The binder in this walk-through covered a stretch of β-sheet on a DUF3168 domain-containing protein from a Desulfurellales bacterium, together with the loops and short helix beside it. The surface mixed nonpolar side chains with charged ones, several of them acidic.

Target sequence: MADSKRKTILNYIRDTTLGNISVANGYAQDIEIVERGVRPFDSLGDGDLPALFIGKTVEKRNNITHNQYRAVLTVFLVGFVDARDSVSAQEAMDDLIADATHALETDRLLGGNAKHLEIKNIITDDGNLAPRAGFVMEVDISYVTEGVTP

Starting design, a helical minibinder of 94 residues: MSIEERILDLAREIRREAGDRRTTRKILFILILAVMGGNPEELRSSALSLAESDSMRDKVSRAYRLMARYFDADPAAFFEFIEEELLPELRRRR

Modelled complex:
């Protein structure tokens, strides 16, 4: 069975967009885990960090025609880092945010599967997870897909 | 009372019972992750483990349920509420 466009977009983000974040590719850091679905916080060891997750998704659709829909897929990306102290954790978190932002903006069309990508908002933990740090990033992705005709 | 006011009231009650702003902020941020992460059970349990009493655990559970409901109804508004109202409230000293 062929993957839906929604699934293709999410796989592209996991495997290509975020999956290509590495020092070798000109980013600030290597990412140990890139997965769909946030792992429980207590299950992540220090060797699993930095980590990026595709969290919950929400989608709204509107008809363009009887057999075409414009969809806006909202994706919440979650990132975690580990460092030696609270200041270092916040700086590493800022580097991870920058890497994720850079990766998303490198190909806003997501391999031709999307019409537009926009990073809407970022929330950080304000040092409360020390020696770890984390963030949530809201990303809107618009795409066109085909539906069922009457 | 709005769902936002109910969540803020619960956050203040948790702060009063914990007597510690750092613990309260950690609990609430873990709840934010539980709501948005798609794997809420262990994250919610981690937040509950930081609660010292049955009373505090009840308030944490209620805060989670309201936050999850708000997120399900309007994720963008929830995110804005977190950034503009909840996290700033948790940073207040009073």
């Amino acid at each position: 069975m062929a993957d839906s466009k929604r699934k293709t977009i999410l796989n592209y983000i996991r495997d290509t967009t975020l999956g290509n974040i590495s020092v070798a590719n000109g980013y600030a850091q290597d990412i140990e885990i890139v997965e769909r679905g946030v792992r429980p916080f207590d299950s992540l060891g220090d060797g699993d960090l930095p980590a990026l997750f595709i969290g919950k998704t929400v989608e709204k659709r509107n008809n363009i025609t009887h057999n075409q829909y414009r969809a806006v897929l909202t994706v919440f990306l979650v990132g975690f880092v580990d460092a030696r102290d609270s200041v270092s954790a916040q700086e590493a978190m800022d580097d991870l945010i920058a890497d994720a932002t850079h990766a998303l903006e490198t190909d806003r069309l997501l391999g031709g599967n999307a019409k537009h990508l926009e990073i809407k908002n970022i929330i950080t933990d304000d040092g409360n997870l020390a020696p770890r740090a984390g963030f949530v990033m809201e990303v809107d992705i618009s795409y066109v897909t085909e539906g069922v005709t009457p | 009372m709005s769902i936002e006011e109910r969540i803020l009231d619960l956050a203040r009650e948790i702060r009063r019972e914990a007597g510690d702003r750092r613990t309260t902020r950690k609990i609430l941020f873990i709840l934010i992750l539980a709501v948005m992460g798609g794997n809420p059970e262990e994250l919610r349990s981690s937040a509950l483990s930081l609660a010292e009493s049955d009373s505090m655990r009840d308030k944490v559970s209620r805060a989670y349920r309201l936050m999850a409901r708000y997120f399900d109804a309007d994720p963008a508004a929830f995110f804005e509420f977190i950034e503009e109202e909840l996290l700033p409230e948790l940073r207040r000293r009073r």

Every structure and binding effect described here was computed by a model, and none is an experimental result.

At the start, the binder's second helix lay across the target's F80, L129 and V136, and its third met the target's P40 and D42. The fourth and fifth helices covered the target's K56, V58, F76 and I123. Each trial altered binder residues in the running best and was compared with it.

Trial 1 made F29->W + F79->M + E83->Q, and predicted affinity increased. In the second helix, F29 had rested on the target's T124, D125 and L129, and the larger tryptophan also reached I123, N128 and V136. In the fifth helix, M79 kept the target's F76, N121, I123 and E138 but gave up I122 and V136, while Q83 gained a hydrogen bond to N121. Wider coverage at 29 and one less negative charge beside an acidic surface were both plausible contributors. All three changes were carried forward.

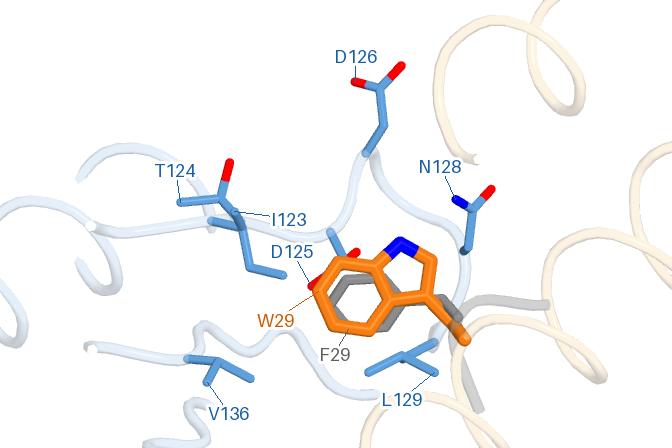
F29->W near the target's I123, N128 and V136, with the old side chain gray, the new one orange and target residues blue. Dashes in these pictures mark polar contacts in a single prediction; the text goes by what most predictions agree on, which may be fewer bonds.

With K26->N + L33->I + I82->G, trial 2 was expected to be a much weaker binder. Previously, K26 had lain against the target's F41, L33 against V78 and F80, and I82 had grazed I123. The variant could not be placed reliably on the target, leaving no new contacts to interpret. Asparagine shortens the reach, isoleucine branches close to the backbone, and glycine tends to destabilize helices, so any of them might have hurt. None was kept.

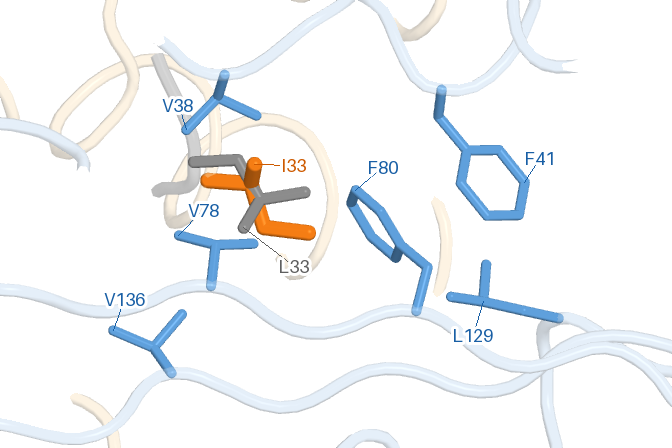
L33->I among the target's F41, V78, F80 and L129.

Trial 3, K26->R + A76->S + L87->K, raised predicted affinity. R26 preserved the contact with the target's F41, added L129, and hydrogen-bonded to the backbone of N128 and A130. Arginine suits such a loop because its tip can donate to several carbonyls. The other two positions, both in the fifth helix, had lacked lasting contacts. Now S76 hydrogen-bonded to the target's E138, and K87 bonded to the T124 backbone and formed a salt bridge with D126. These polar partnerships probably helped together, even though Q83 lost its bond to N121. This became the running best.

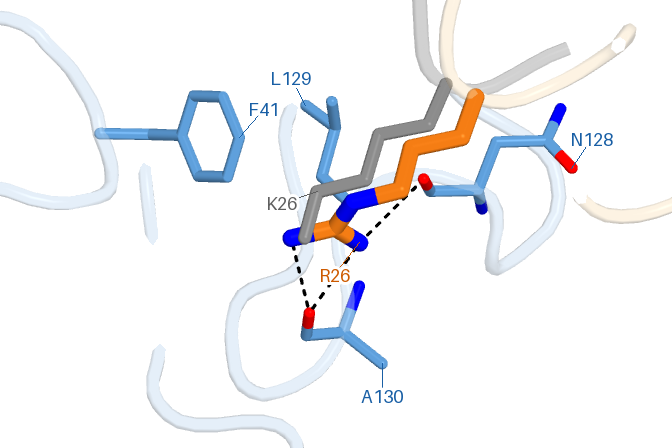
K26->R beside the target's F41, N128, L129 and A130.

Trial 4 introduced M36->F + V60->I + F71->Y and left predicted affinity about the same. At the end of the second helix, F36 retained methionine's backbone hydrogen bond with the target's K56 and its contact with V136, and added F76. In the fourth helix, Y71 covered the target's K56, V58 and F76 just as phenylalanine had, and position 60 stayed off the interface. The changes were set aside.

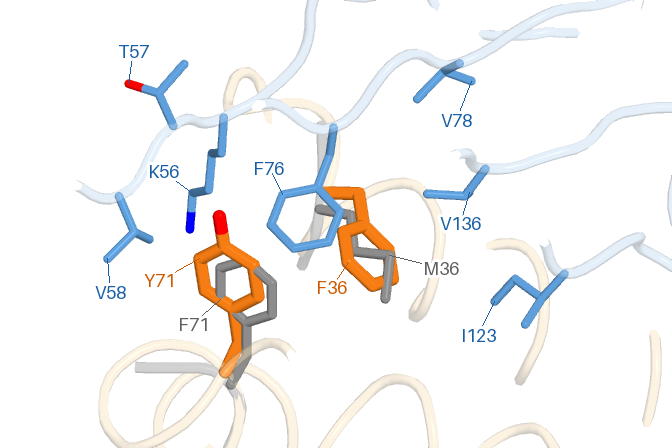
M36->F + F71->Y near the target's K56, V58, F76 and V136.

In trial 5, R26->Q + W29->V + E42->M, predicted affinity decreased. Q26 merely touched the target's N128, losing F41, L129 and arginine's backbone hydrogen bonds. V29 met the target's L129 but no longer reached I123 or T124. In the third helix, M42 added the target's F41 to an existing contact with P40. Shrinking the side chains at 26 and 29 was the likeliest cost, and the running best stood.

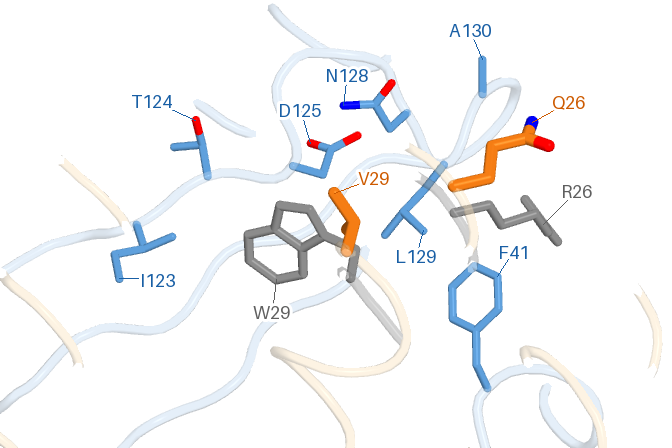
R26->Q + W29->V near the target's F41, I123, T124 and N128.

Trial 6 paired M36->F + S46->R and was expected to be a stronger binder. F36 again picked up the target's F76. In the third helix, S46 had hydrogen-bonded to the target's D42, whereas R46 formed a salt bridge with it and lay against both D42 and P40. Since F36 had brought no net gain in trial 4, the arginine was the more likely source, although it was never tested alone. Both were retained.

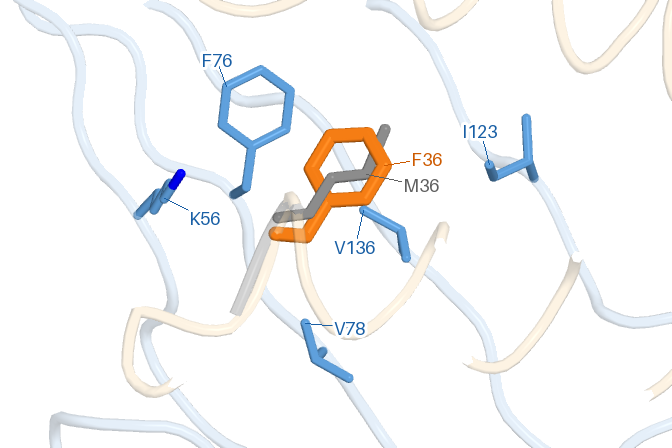
M36->F next to the target's K56, F76 and V136.

For trial 7, F71->W, predicted affinity was essentially unchanged. Tryptophan met the same target residues as phenylalanine: K56, V58 and F76. Together with the earlier tyrosine, this suggested that the patch accepted different aromatic rings without rewarding extra size. F71 stayed.

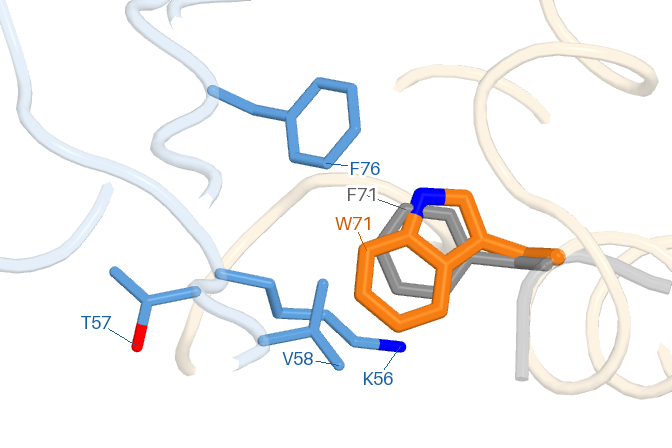
F71->W over the target's K56, V58 and F76.

Trial 8 made G37->S, and predicted affinity rose. In the loop following the second helix, glycine had only brushed the target's V38 and K56, while serine settled against V38. Elsewhere, the binder's D72 formed a salt bridge with the target's K56. Because this change came alone, the gain belonged to it, perhaps through the added contact or a less flexible loop. S37 joined the running best.

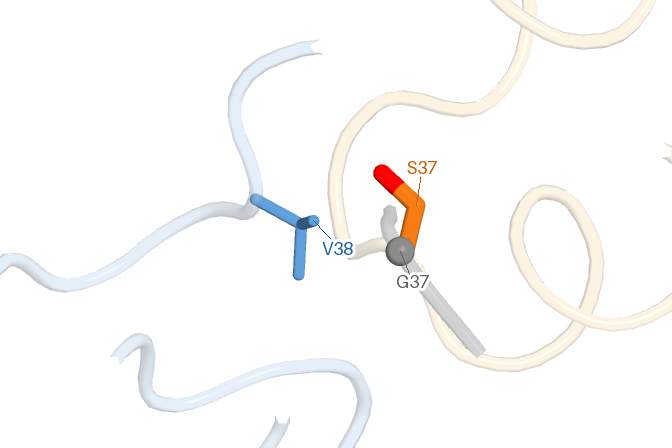
G37->S beside the target's V38.

Trial 9, W29->F + F36->M + S37->G, was expected to be a weaker binder. All three positions returned to their starting residues. F29 lost the target's I123 and T124, M36 lost F76, and G37 only skimmed V38, G55 and K56. Given trial 8, the glycine probably explained some of the decline, and the smaller ring at 29 may have added to it. The reversions were dropped.

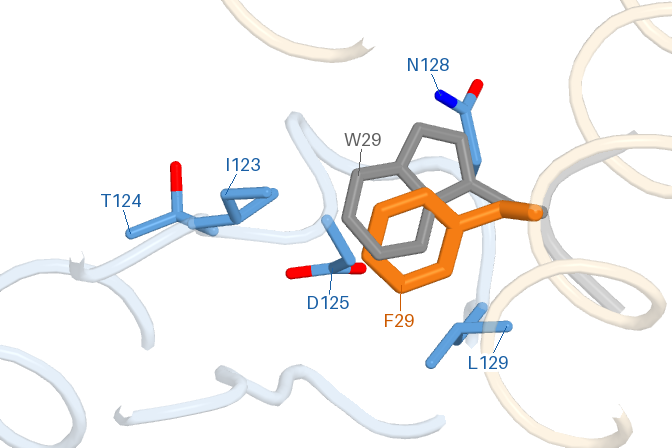
W29->F near the target's I123, T124, D125 and N128.

T23->L + S49->A, in trial 10, made little difference to predicted affinity. These positions, in the second and third helices, had no sustained contact with the target before or after, so greater hydrophobicity apparently had nothing to act on. Neither change was adopted.

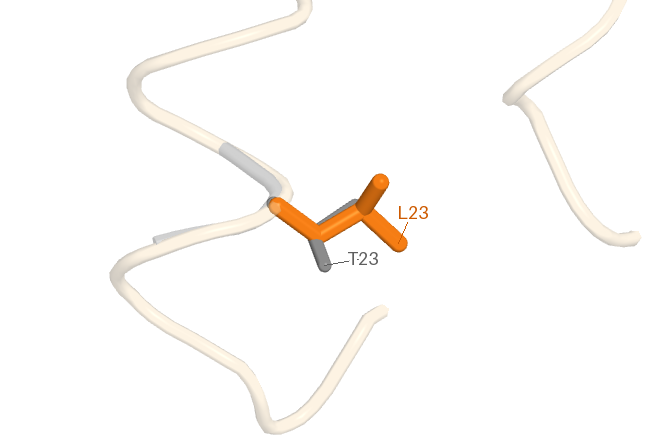
T23->L, with no target residue near enough to be drawn.

Trial 11 tested A68->V, and predicted affinity held level. This fourth-helix position did not engage the target with either side chain. The salt bridge from the binder's D72 to the target's K56 disappeared without evident cost, which argued against it as the main reason for the gain in trial 8. A68 remained.

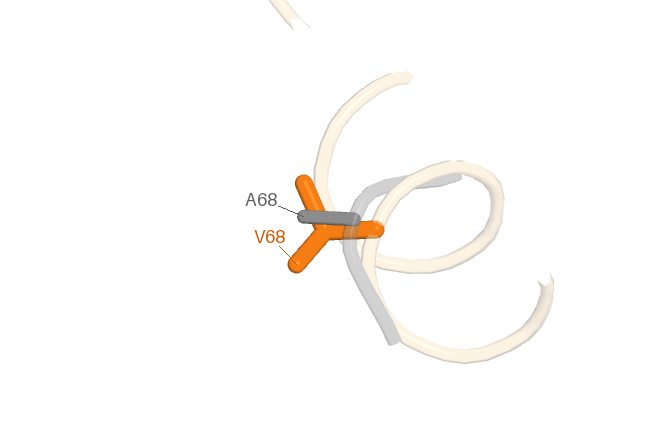
A68->V, with no target residue within drawing range.

After E42->L + A68->V in trial 12, predicted affinity was again similar. L42 rested on the target's P40 as glutamate had, and V68 still made no lasting contact. The binder's L33 gained the target's F41, while the D72 salt bridge was again absent. Position 42 seemed indifferent to this swap of a charged side chain for a nonpolar one, and the running best was left as it was.

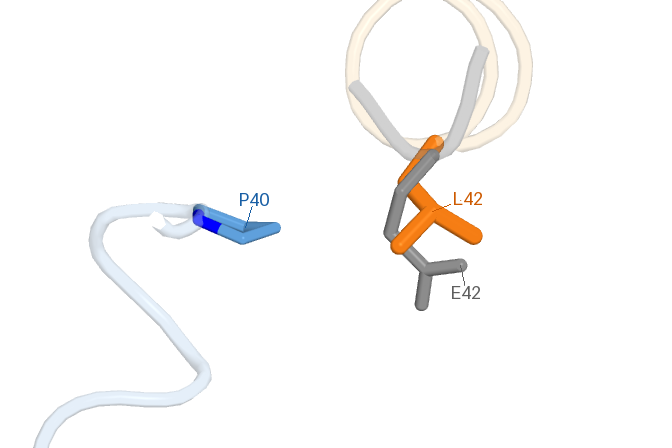
E42->L against the target's P40.

Trial 13 combined F36->L + F71->Y + Q83->E, and predicted affinity fell sharply. The contacts did not explain why. L36 kept phenylalanine's partners, Y71 added a hydrogen bond to the target's K56 backbone, and E83 sat more firmly on I123 than glutamine had. Tyrosine had been tolerated in trial 4, so suspicion fell on a poorer fit of leucine or on renewed negative charge facing an acidic surface. The variant was discarded.

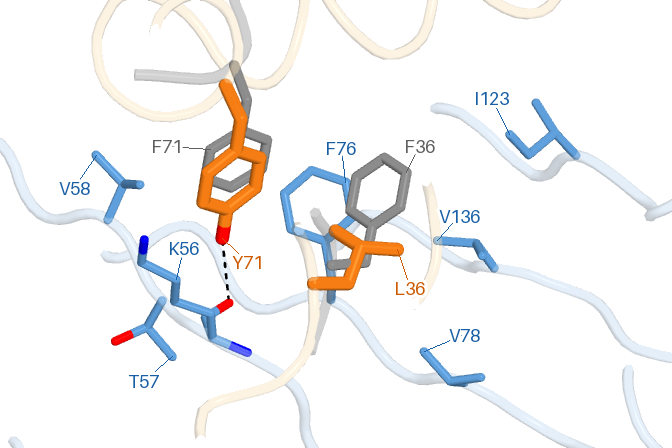
F36->L + F71->Y near the target's K56, V58, F76 and V136.

Trial 14, S37->T + E80->K, was expected to bind about as well as the running best. T37 touched the target's V38 as serine had, suggesting that either small hydroxyl side chain could serve. In the fifth helix, K80 made fuller contact with the target's N121 than glutamate had, but formed no salt bridge. Neither was carried forward.

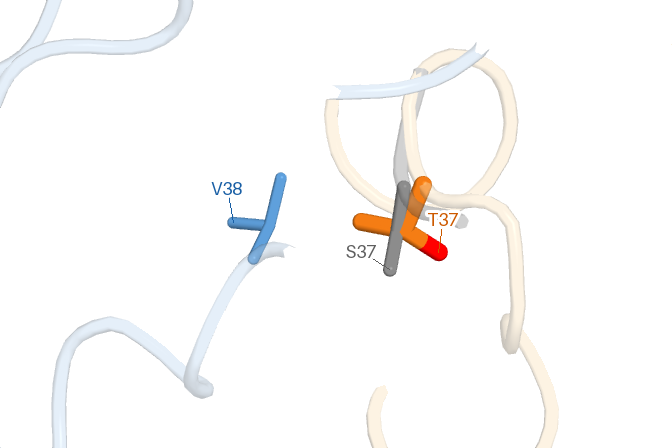
S37->T next to the target's V38.

Trial 15 made L43->K + M79->F + K87->T, which lowered predicted affinity. In the third helix, K43 gave up leucine's nonpolar contacts with the target's P40 and F41, turning to V38 and hydrogen-bonding to its backbone. T87 touched the target's D126 but lost both the salt bridge and the bond to T124. F79 added the target's I122 and E138, a reminder that wider contact does not guarantee a better design. The losses at 43 and 87 were plausible causes, though no single change could be blamed, and none was kept.

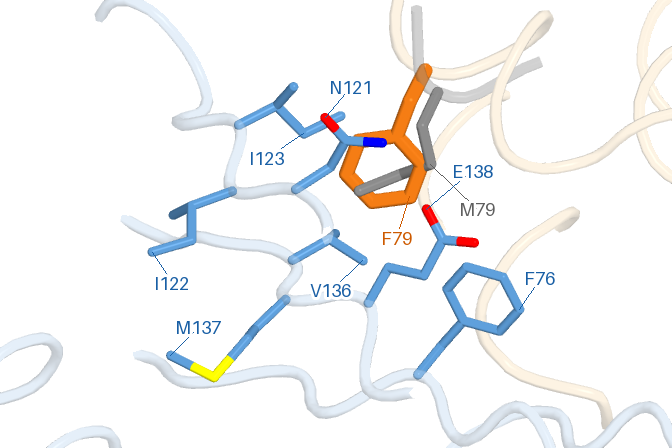
M79->F near the target's F76, I122, I123 and E138.

The best design overall was the one from trial 8. It had a confidently modelled interface and was expected to be a much stronger binder than the start, having accumulated K26->R + F29->W + M36->F + G37->S + S46->R + A76->S + F79->M + E83->Q + L87->K.

Final sequence: MSIEERILDLAREIRREAGDRRTTRRILWILILAVFSGNPEELRSRALSLAESDSMRDKVSRAYRLMARYFDADPSAFMEFIQEELKPELRRRR

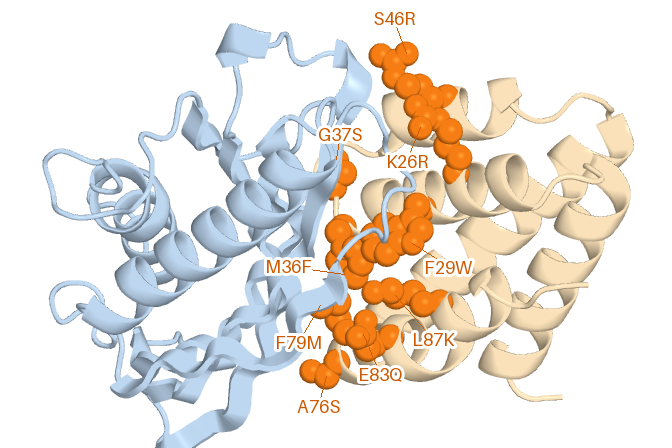
The final complex, with the target pale blue, the binder pale orange and side chains that differ from the start as orange spheres.

For this target, the predictions favored a nonpolar center on the sheet with polar partners around it. In the binder's center, they favored tryptophan at 29 spanning the target's I123 to N128, leucine at 33 on F80, an aromatic ring at 71 over V58 and F76, and methionine at 79 on F76 and I123. Phenylalanine at 36 covered the target's F76 and V136 while its backbone paired with K56. Toward the edge, leucine at 43 suited the target's P40 and F41, and serine or threonine at 37 suited V38.

The favored polar partners were long, positive side chains: R26 at the backbone of the target's N128 and A130, R46 at D42, and K87 alongside R91 at D126. The binder's S76 supplied a hydroxyl to the target's E138. Most of these preferences came from grouped changes and remained inferences. The predictions argued against glycine at 37 and, less certainly, against smaller residues at 26, 29 and 87, isoleucine at 33, leucine at 36, lysine at 43, glycine at 82 and glutamate at 83. Adding hydrophobic bulk away from the interface brought no predicted benefit.